Designing a nanobody against a metal-sulfur cluster biosynthetic enzyme

The target is a metal-sulfur cluster biosynthetic enzyme from Actinomycetota, possibly a single domain of it.

Target sequence: MSTTSMSIEEEIRTAAGSVPDPEIRKTMAQLGMIDEVELREGGNAIIRYHLTSPLCPSPFAISIGKEIRRRVELVEGVTRATVEIRDHFIAKDIAAKVNEVEIAKDAPPWL

Starting nanobody: QVQLVESGGGLVQAGGSLRLSCAASGIVSILSAVGWYRQAPGKERELVAGIDLDSGLTYYADSVKGRFTISRDNAKNTVYLQMNSLKPEDTAVYYCAAQNRYSPHGLYWGQGTQVTVSS

Predicted complex (target, then binder):
């Protein structure tokens, strides 16, 4: 038993919170922008975040959401991260783009 | 640089209609979205309607759905808010805001236009 052990949900929040804002030299945690973290059965993590404006341009909102997914999926015990942006005027469209399955495009031609 | 000018506010009886206009000037090609916010005395400013200028997707707060319609006229660089079935609760200063496509924290604000709905 570790004297400083963190729950998986605490590790997920730390990973999501470490993502930097693309314009401000501060992290999502420092800006208070990670709202909810949930680990579901099967290692499925759910992360809800917000940005400073409901009108934030979608490329920035998507980029942040994808980086949250990438860092959270590195946490031991997480098999998939799903993110949701809160209070954005086109939140559903952003979530659809962030949570799409990634396809490897640089595979060697002989494979 | 972008400037926004709202117009069309005024005094109207409950059940009436108003159309607000938000005319944009300057380097308008940098805008990605326009929103109508409102602020009643002692309350926080809230987004009531928005339009994404690239996709045309729209947003309405629950309190105004079915009564308010956001639209745009690209030839005039103007976004409109048609407000129907107005209620005294809609009384507020209405602000147009436009999002800078290249600056996530960049909003341009108009000066606001008063809407007063009497019972």
């Amino acid at each position: 038993m570790s004297t400083t052990s963190m729950s998986i949900e605490e590790e997920i929040r730390t990973a999501a919170g470490s993502v930097p804002d693309p314009e401000i030299r501060k992290t999502m945690a420092q800006l208070g922008m990670i709202d909810e973290v949930e680990l579901r059965e099967g290692g499925n993590a759910i992360i809800r975040y917000h940005l400073t404006s409901p009108l934030c341009p979608s490329p920035f909102a998507i980029s942040i959401g994808k980086e949250i997914r990438r860092r959270v999926e590195l946490v031991e015990g997480v098999t998939r991260a799903t993110v949701e942006i809160r209070d954005h005027f086109i939140a559903k469209d952003i979530a659809a783009k962030v949570n799409e399955v990634e396809i490897a495009k640089d595979a060697p031609p002989w494979l | 640089q972008v400037q926004l000018v709202e117009s069309g506010g005024g005094l109207v009886q409950a059940g009436g209609s108003l159309r607000l206009s938000c005319a944009a000037s300057g380097i308008v090609s940098i805008l990605s979205a326009v929103g109508w916010y409102r602020q009643a005395p002692g309350k926080e400013r809230e987004l009531v309607a928005g339009i994404d200028l690239d996709s045309g997707l729209t947003y309405y707060a629950d309190s105004v759905k079915g009564r308010f319609t956001i639209s745009r006229d690209n030839a005039k660089n103007t976004v409109y808010l048609q407000m129907n079935s107005l209620k005294p609760e809609d009384t507020a200063v209405y602000y147009c805001a436009a999002q800078n496509r290249y600056s996530p924290h960049g909003l341009y604000w108009g000066q606001g236009t008063q809407v007063t709905v009497s019972s």

The site spans the target's loop residues D21 to I24, L51 to P57, F89 and I90, with L31, F60, I64 and D93 on helices. Numbering is sequential along each chain and follows no antibody scheme. All structures and outcomes here are model predictions, untested by experiment. Each variant is compared with its parent, the best design up to that point.

1. G35->Q + D52->Y: the predicted call is much worse. In the parent, binder G35 in CDR1 grazes target L55, and D52 in CDR2 packs against target F89. The variant has no reliable pose. Both replacements are larger, so crowding is plausible, but neither can be singled out.

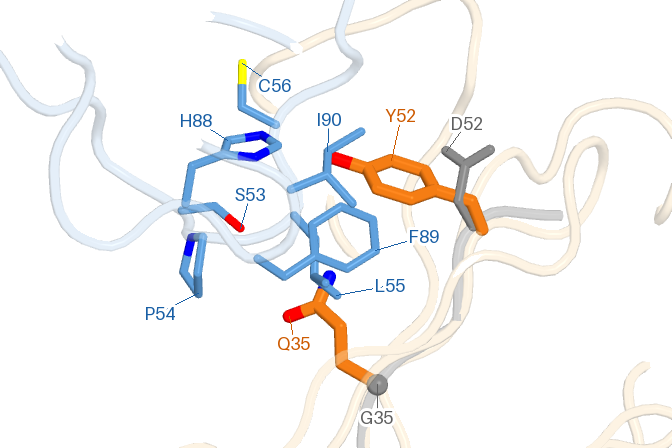
G35->Q + D52->Y laid onto the parent's pose near target L55 and F89, with old side chains gray, new ones orange and target residues blue. Only one of the repeated predictions is pictured each time, with dashes for its possible hydrogen bonds; the text counts only contacts that most of the models share.

2. In the event of G35->P + P104->A, affinity will probably fall sharply. No convincing complex is modelled. Alanine offers less surface than CDR3's P104, which rests on target E23 and F60, while proline at 35 may distort its strand. Either could be responsible.

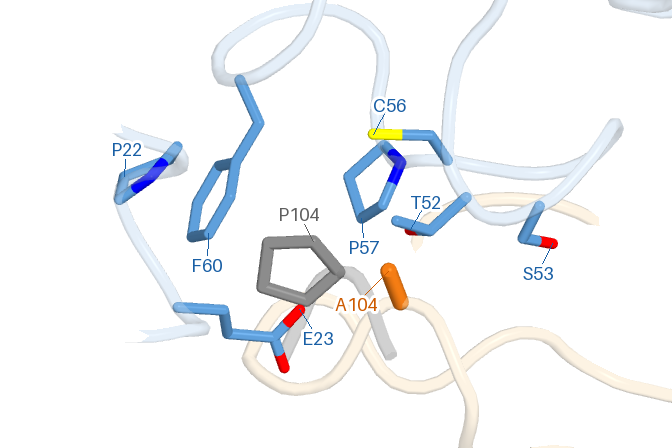
P104->A beside target E23 and F60.

3. Edited by G50->V + A97->W + R101->Y, the binder is expected to bind far less strongly. The original residues only brush the target: G50 at F89, A97 at L55, and R101 at P57 and F60. The variant cannot be placed with confidence, perhaps because the added bulk has nowhere to go.

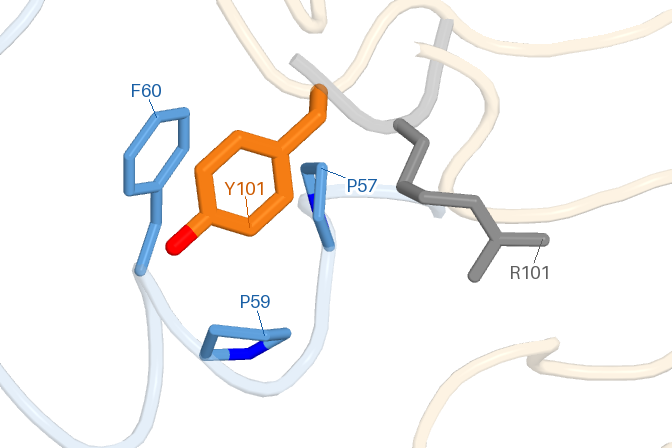
R101->Y near target P57 and F60.

4. If P104->M is made, binding is likely to be better. Proline meets only target E23 and F60, whereas methionine also reaches D21, P22, L51, C56 and I64. Its long, flexible side chain appears to fill a largely hydrophobic pocket. It also has the backbone NH that proline lacks, and the backbone hydrogen bond to target E23 shifts from binder H105 to M104. This variant becomes the parent.

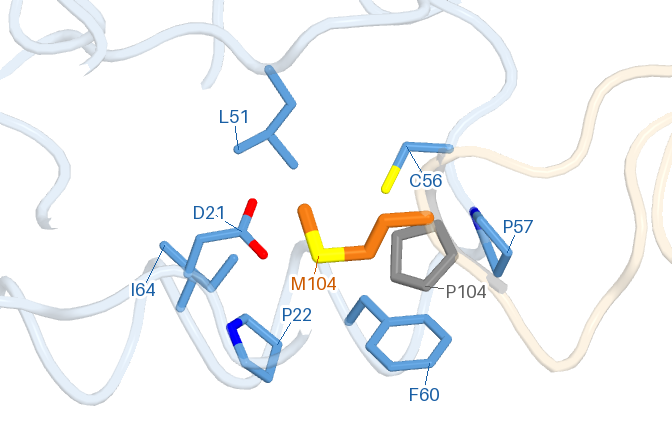
P104->M among target P22, L51, C56, F60 and I64.

5. S32->L + Y59->F: the predicted call is worse. Leucine in CDR1 packs on target P57, which serine only skims, and phenylalanine in CDR2 keeps tyrosine's contact with target F89. Binder M104 gains a backbone hydrogen bond to target T52, while H105 loses target I24. These mixed changes do not clearly explain the decline.

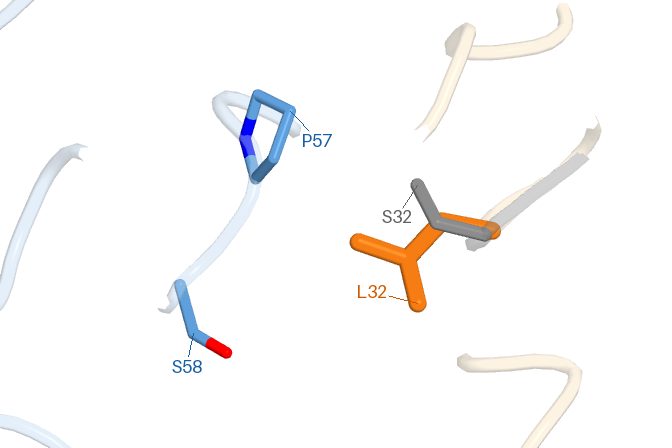
S32->L beside target P57 and S58.

6. In the event of I51->L, affinity will probably stay about where it is. Both isomers at this CDR2 position make only glancing contact with target F89, so the interface hardly changes. The parent is kept.

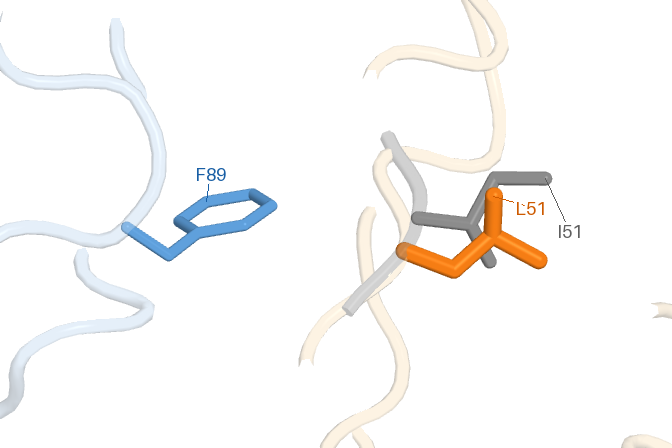
I51->L near target F89.

7. With G50->K + A97->M + Y102->R, the binder is predicted to bind much less strongly. The parent's residues lightly touch target F89, L55, and E23 and F60, respectively, and the variant yields no trustworthy pose. Lysine may be hard to bury near F89, though the substitutions cannot be separated.

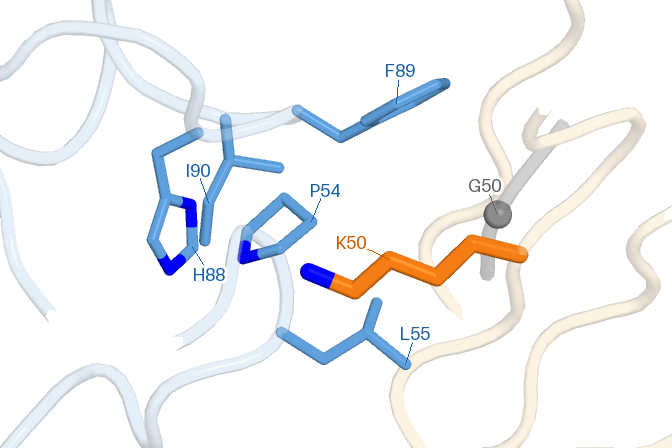
G50->K near target P54, L55 and F89.

8. If Y102->F is made, binding is likely to be comparable. Either ring in CDR3 just grazes target E23 and F60, suggesting that the hydroxyl contributes little. The parent stays.

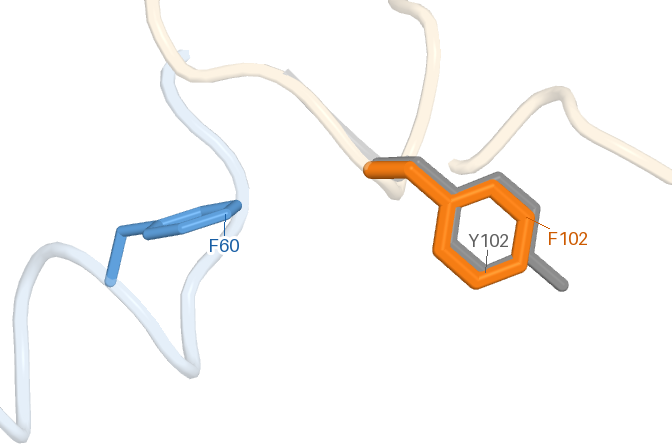
Y102->F beside target F60.

9. I51->M + A97->M + R101->D: the predicted call is much worse. M97 now packs on target L55, while positions 51 and 101 remain marginal. Binder Q99 and M104 gain hydrogen bonds, but A33 shifts from target F89 to L55, and framework Y37 and L47 lose target P54 and L55, respectively. The binder may be pushed out of register, or D101 may be unfavorable near a site containing acidic residues.

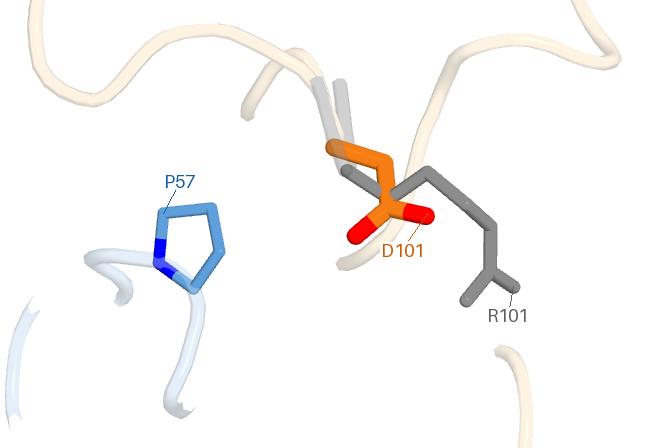
R101->D near target P57.

10. In the event of G50->I + N100->Y, affinity will probably decrease. Isoleucine packs on target L55 and F89, while position 100 still only brushes P57. Binder A33 moves from F89 to L55, L47 loses L55, and L57 loses target I90. The new side chain seems to gain its contacts at its neighbors' expense, although Y100 may share the cost.

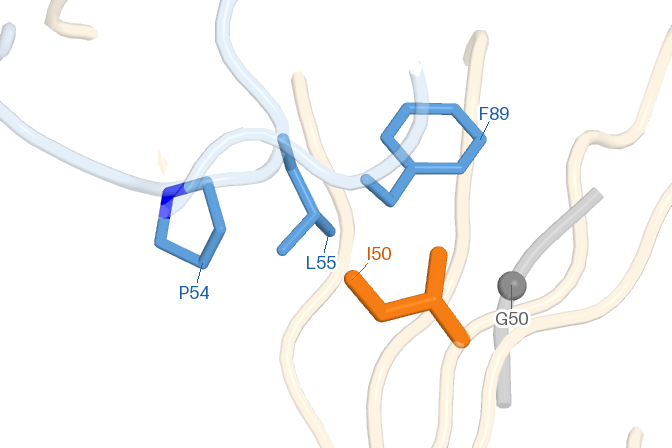
G50->I among target P54, L55 and F89.

11. Edited by I51->L + S103->T + L107->E, the binder is expected to bind more strongly. Position 51 stays peripheral, and threonine preserves serine's hydrogen bond to target E23. Glutamate trades leucine's packing on target L55 for a hydrogen bond to S53, while binder A33 picks up L55. Since I51->L alone is neutral in variant 6, the gain probably comes from one or both CDR3 substitutions. All three carry forward.

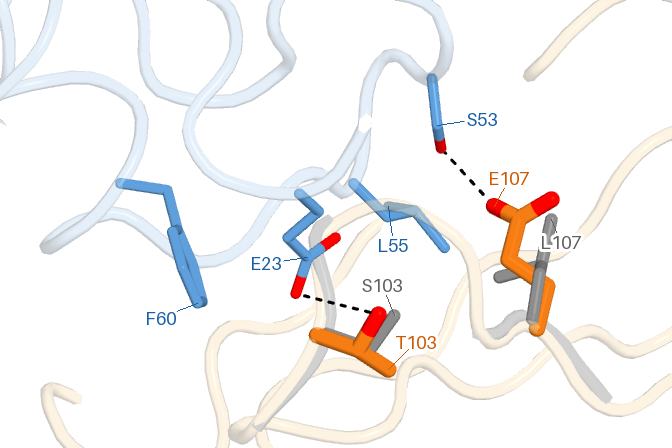
S103->T + L107->E with target E23, S53 and L55.

12. If Q99->I is made, binding is likely to be far poorer. Both side chains in CDR3 pack on target L55 and P57, and L55 merely exchanges binder A33 for Y37. The contacts do not account for so large a loss. Isoleucine's branching, or the missing amide, may disturb the loop.

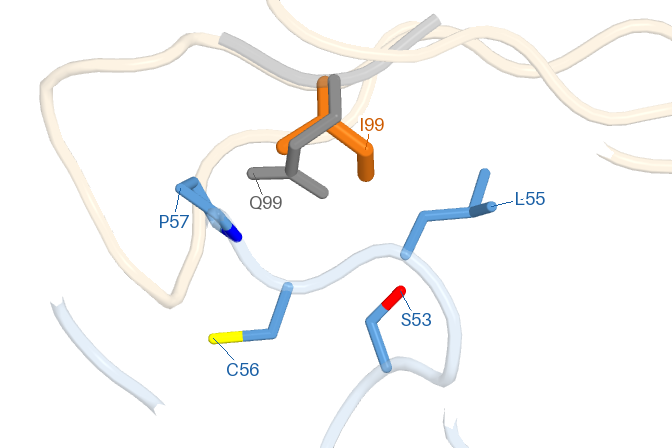
Q99->I beside target L55 and P57.

13. A33->D: the predicted call is much worse. The parent's alanine in CDR1 nestles against target L55 and F89, and with aspartate no dependable pose emerges. Burying a charge between these nonpolar side chains is the likely penalty.

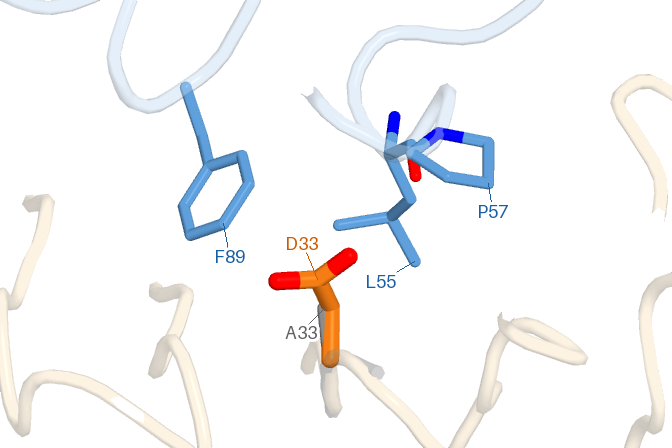
A33->D near target L55, P57 and F89.

14. In the event of G50->V + Q99->W + R101->M, affinity will probably drop steeply. The model finds no credible complex. Tryptophan may be too large for glutamine's place against target L55 and P57, but valine near F89 and the loss of arginine near P57 and F60 could also contribute.

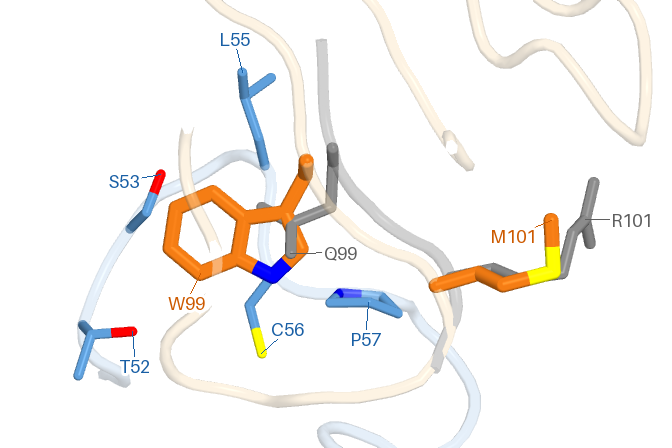
Q99->W + R101->M near target S53, L55 and P57.

15. With Y102->F + H105->R, the binder is predicted to bind more strongly. In this parent, histidine only packs on target E23. Arginine, longer and reliably positive, forms salt bridges with D21 and E23 and packs on I24 and T52. Binder M104 gains a backbone hydrogen bond to T52, though Y37 and L47 let go of target P54. F102 remains peripheral and is neutral alone in variant 8, so arginine probably supplies the gain. Both substitutions carry forward.

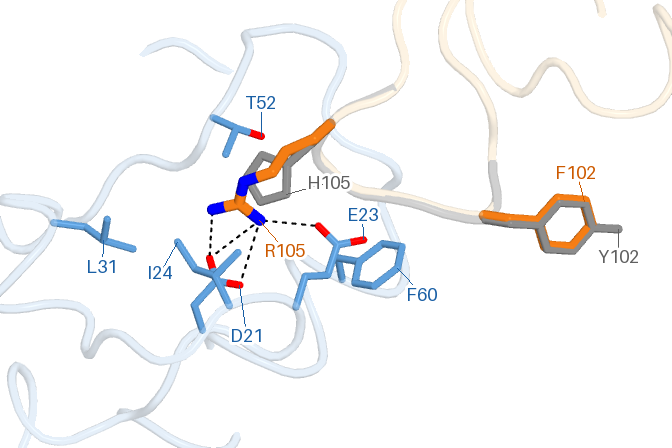
Y102->F + H105->R with target D21, E23, I24, T52 and F60.

16. If Y59->H is made, binding is likely to be much the same. Histidine packs on target F89 as tyrosine does, so a smaller, more polar ring appears sufficient. The parent is retained.

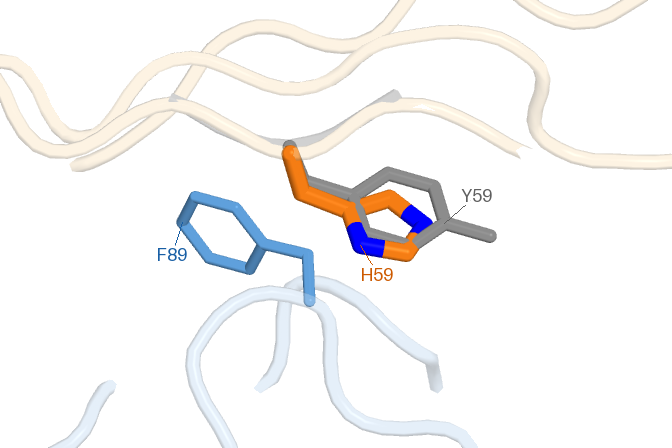
Y59->H beside target F89.

17. G50->Q: the predicted call is much worse. Glycine only just reaches target F89, yet replacing it with glutamine leaves no convincing pose. A long polar side chain probably fits poorly beside this hydrophobic surface, and every other variant that enlarges position 50 also fares worse.

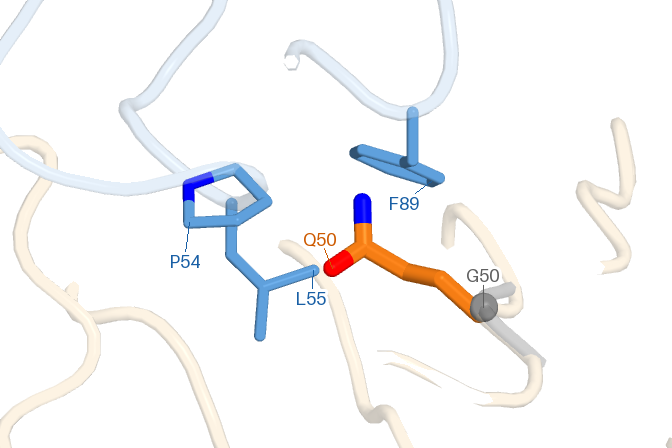
G50->Q laid onto the parent's pose near target P54, L55 and F89.

The best design is variant 15, carrying I51->L + Y102->F + S103->T + P104->M + H105->R + L107->E. It is predicted to bind far better than the starting nanobody, with a confidently modelled interface.

Final sequence: QVQLVESGGGLVQAGGSLRLSCAASGIVSILSAVGWYRQAPGKERELVAGLDLDSGLTYYADSVKGRFTISRDNAKNTVYLQMNSLKPEDTAVYYCAAQNRFTMRGEYWGQGTQVTVSS

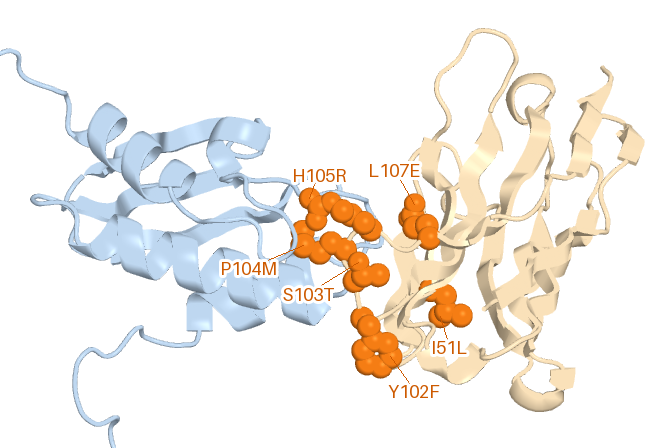
The final complex, with the target pale blue, the binder pale orange and side chains that differ from the start as orange spheres.

The predictions favor a CDR3 that combines hydrophobic filling with charge pairing. Binder position 104 suits a long, flexible nonpolar side chain reaching target L51, C56, F60 and I64, with its backbone bonded to E23 and T52. Position 105 suits arginine facing target D21 and E23. A small hydroxyl residue at 103 bonds to E23, and glutamate at 107 bonds to S53, although their separate contributions are unknown. Glutamine is preferred at 99, against target L55 and P57.

Around target F89, the predictions favor keeping the existing fit: alanine at binder position 33, glycine at 50 and an aromatic ring at 59, with D52 alongside and L57 against target I90 and D93. Positions 51 and 102 tolerate conservative swaps. The changes to avoid are a negative charge at 33, isoleucine at 99 and added bulk at 50. Replacing G35, A97 or R101 also looks risky, but each is only tested together with other substitutions.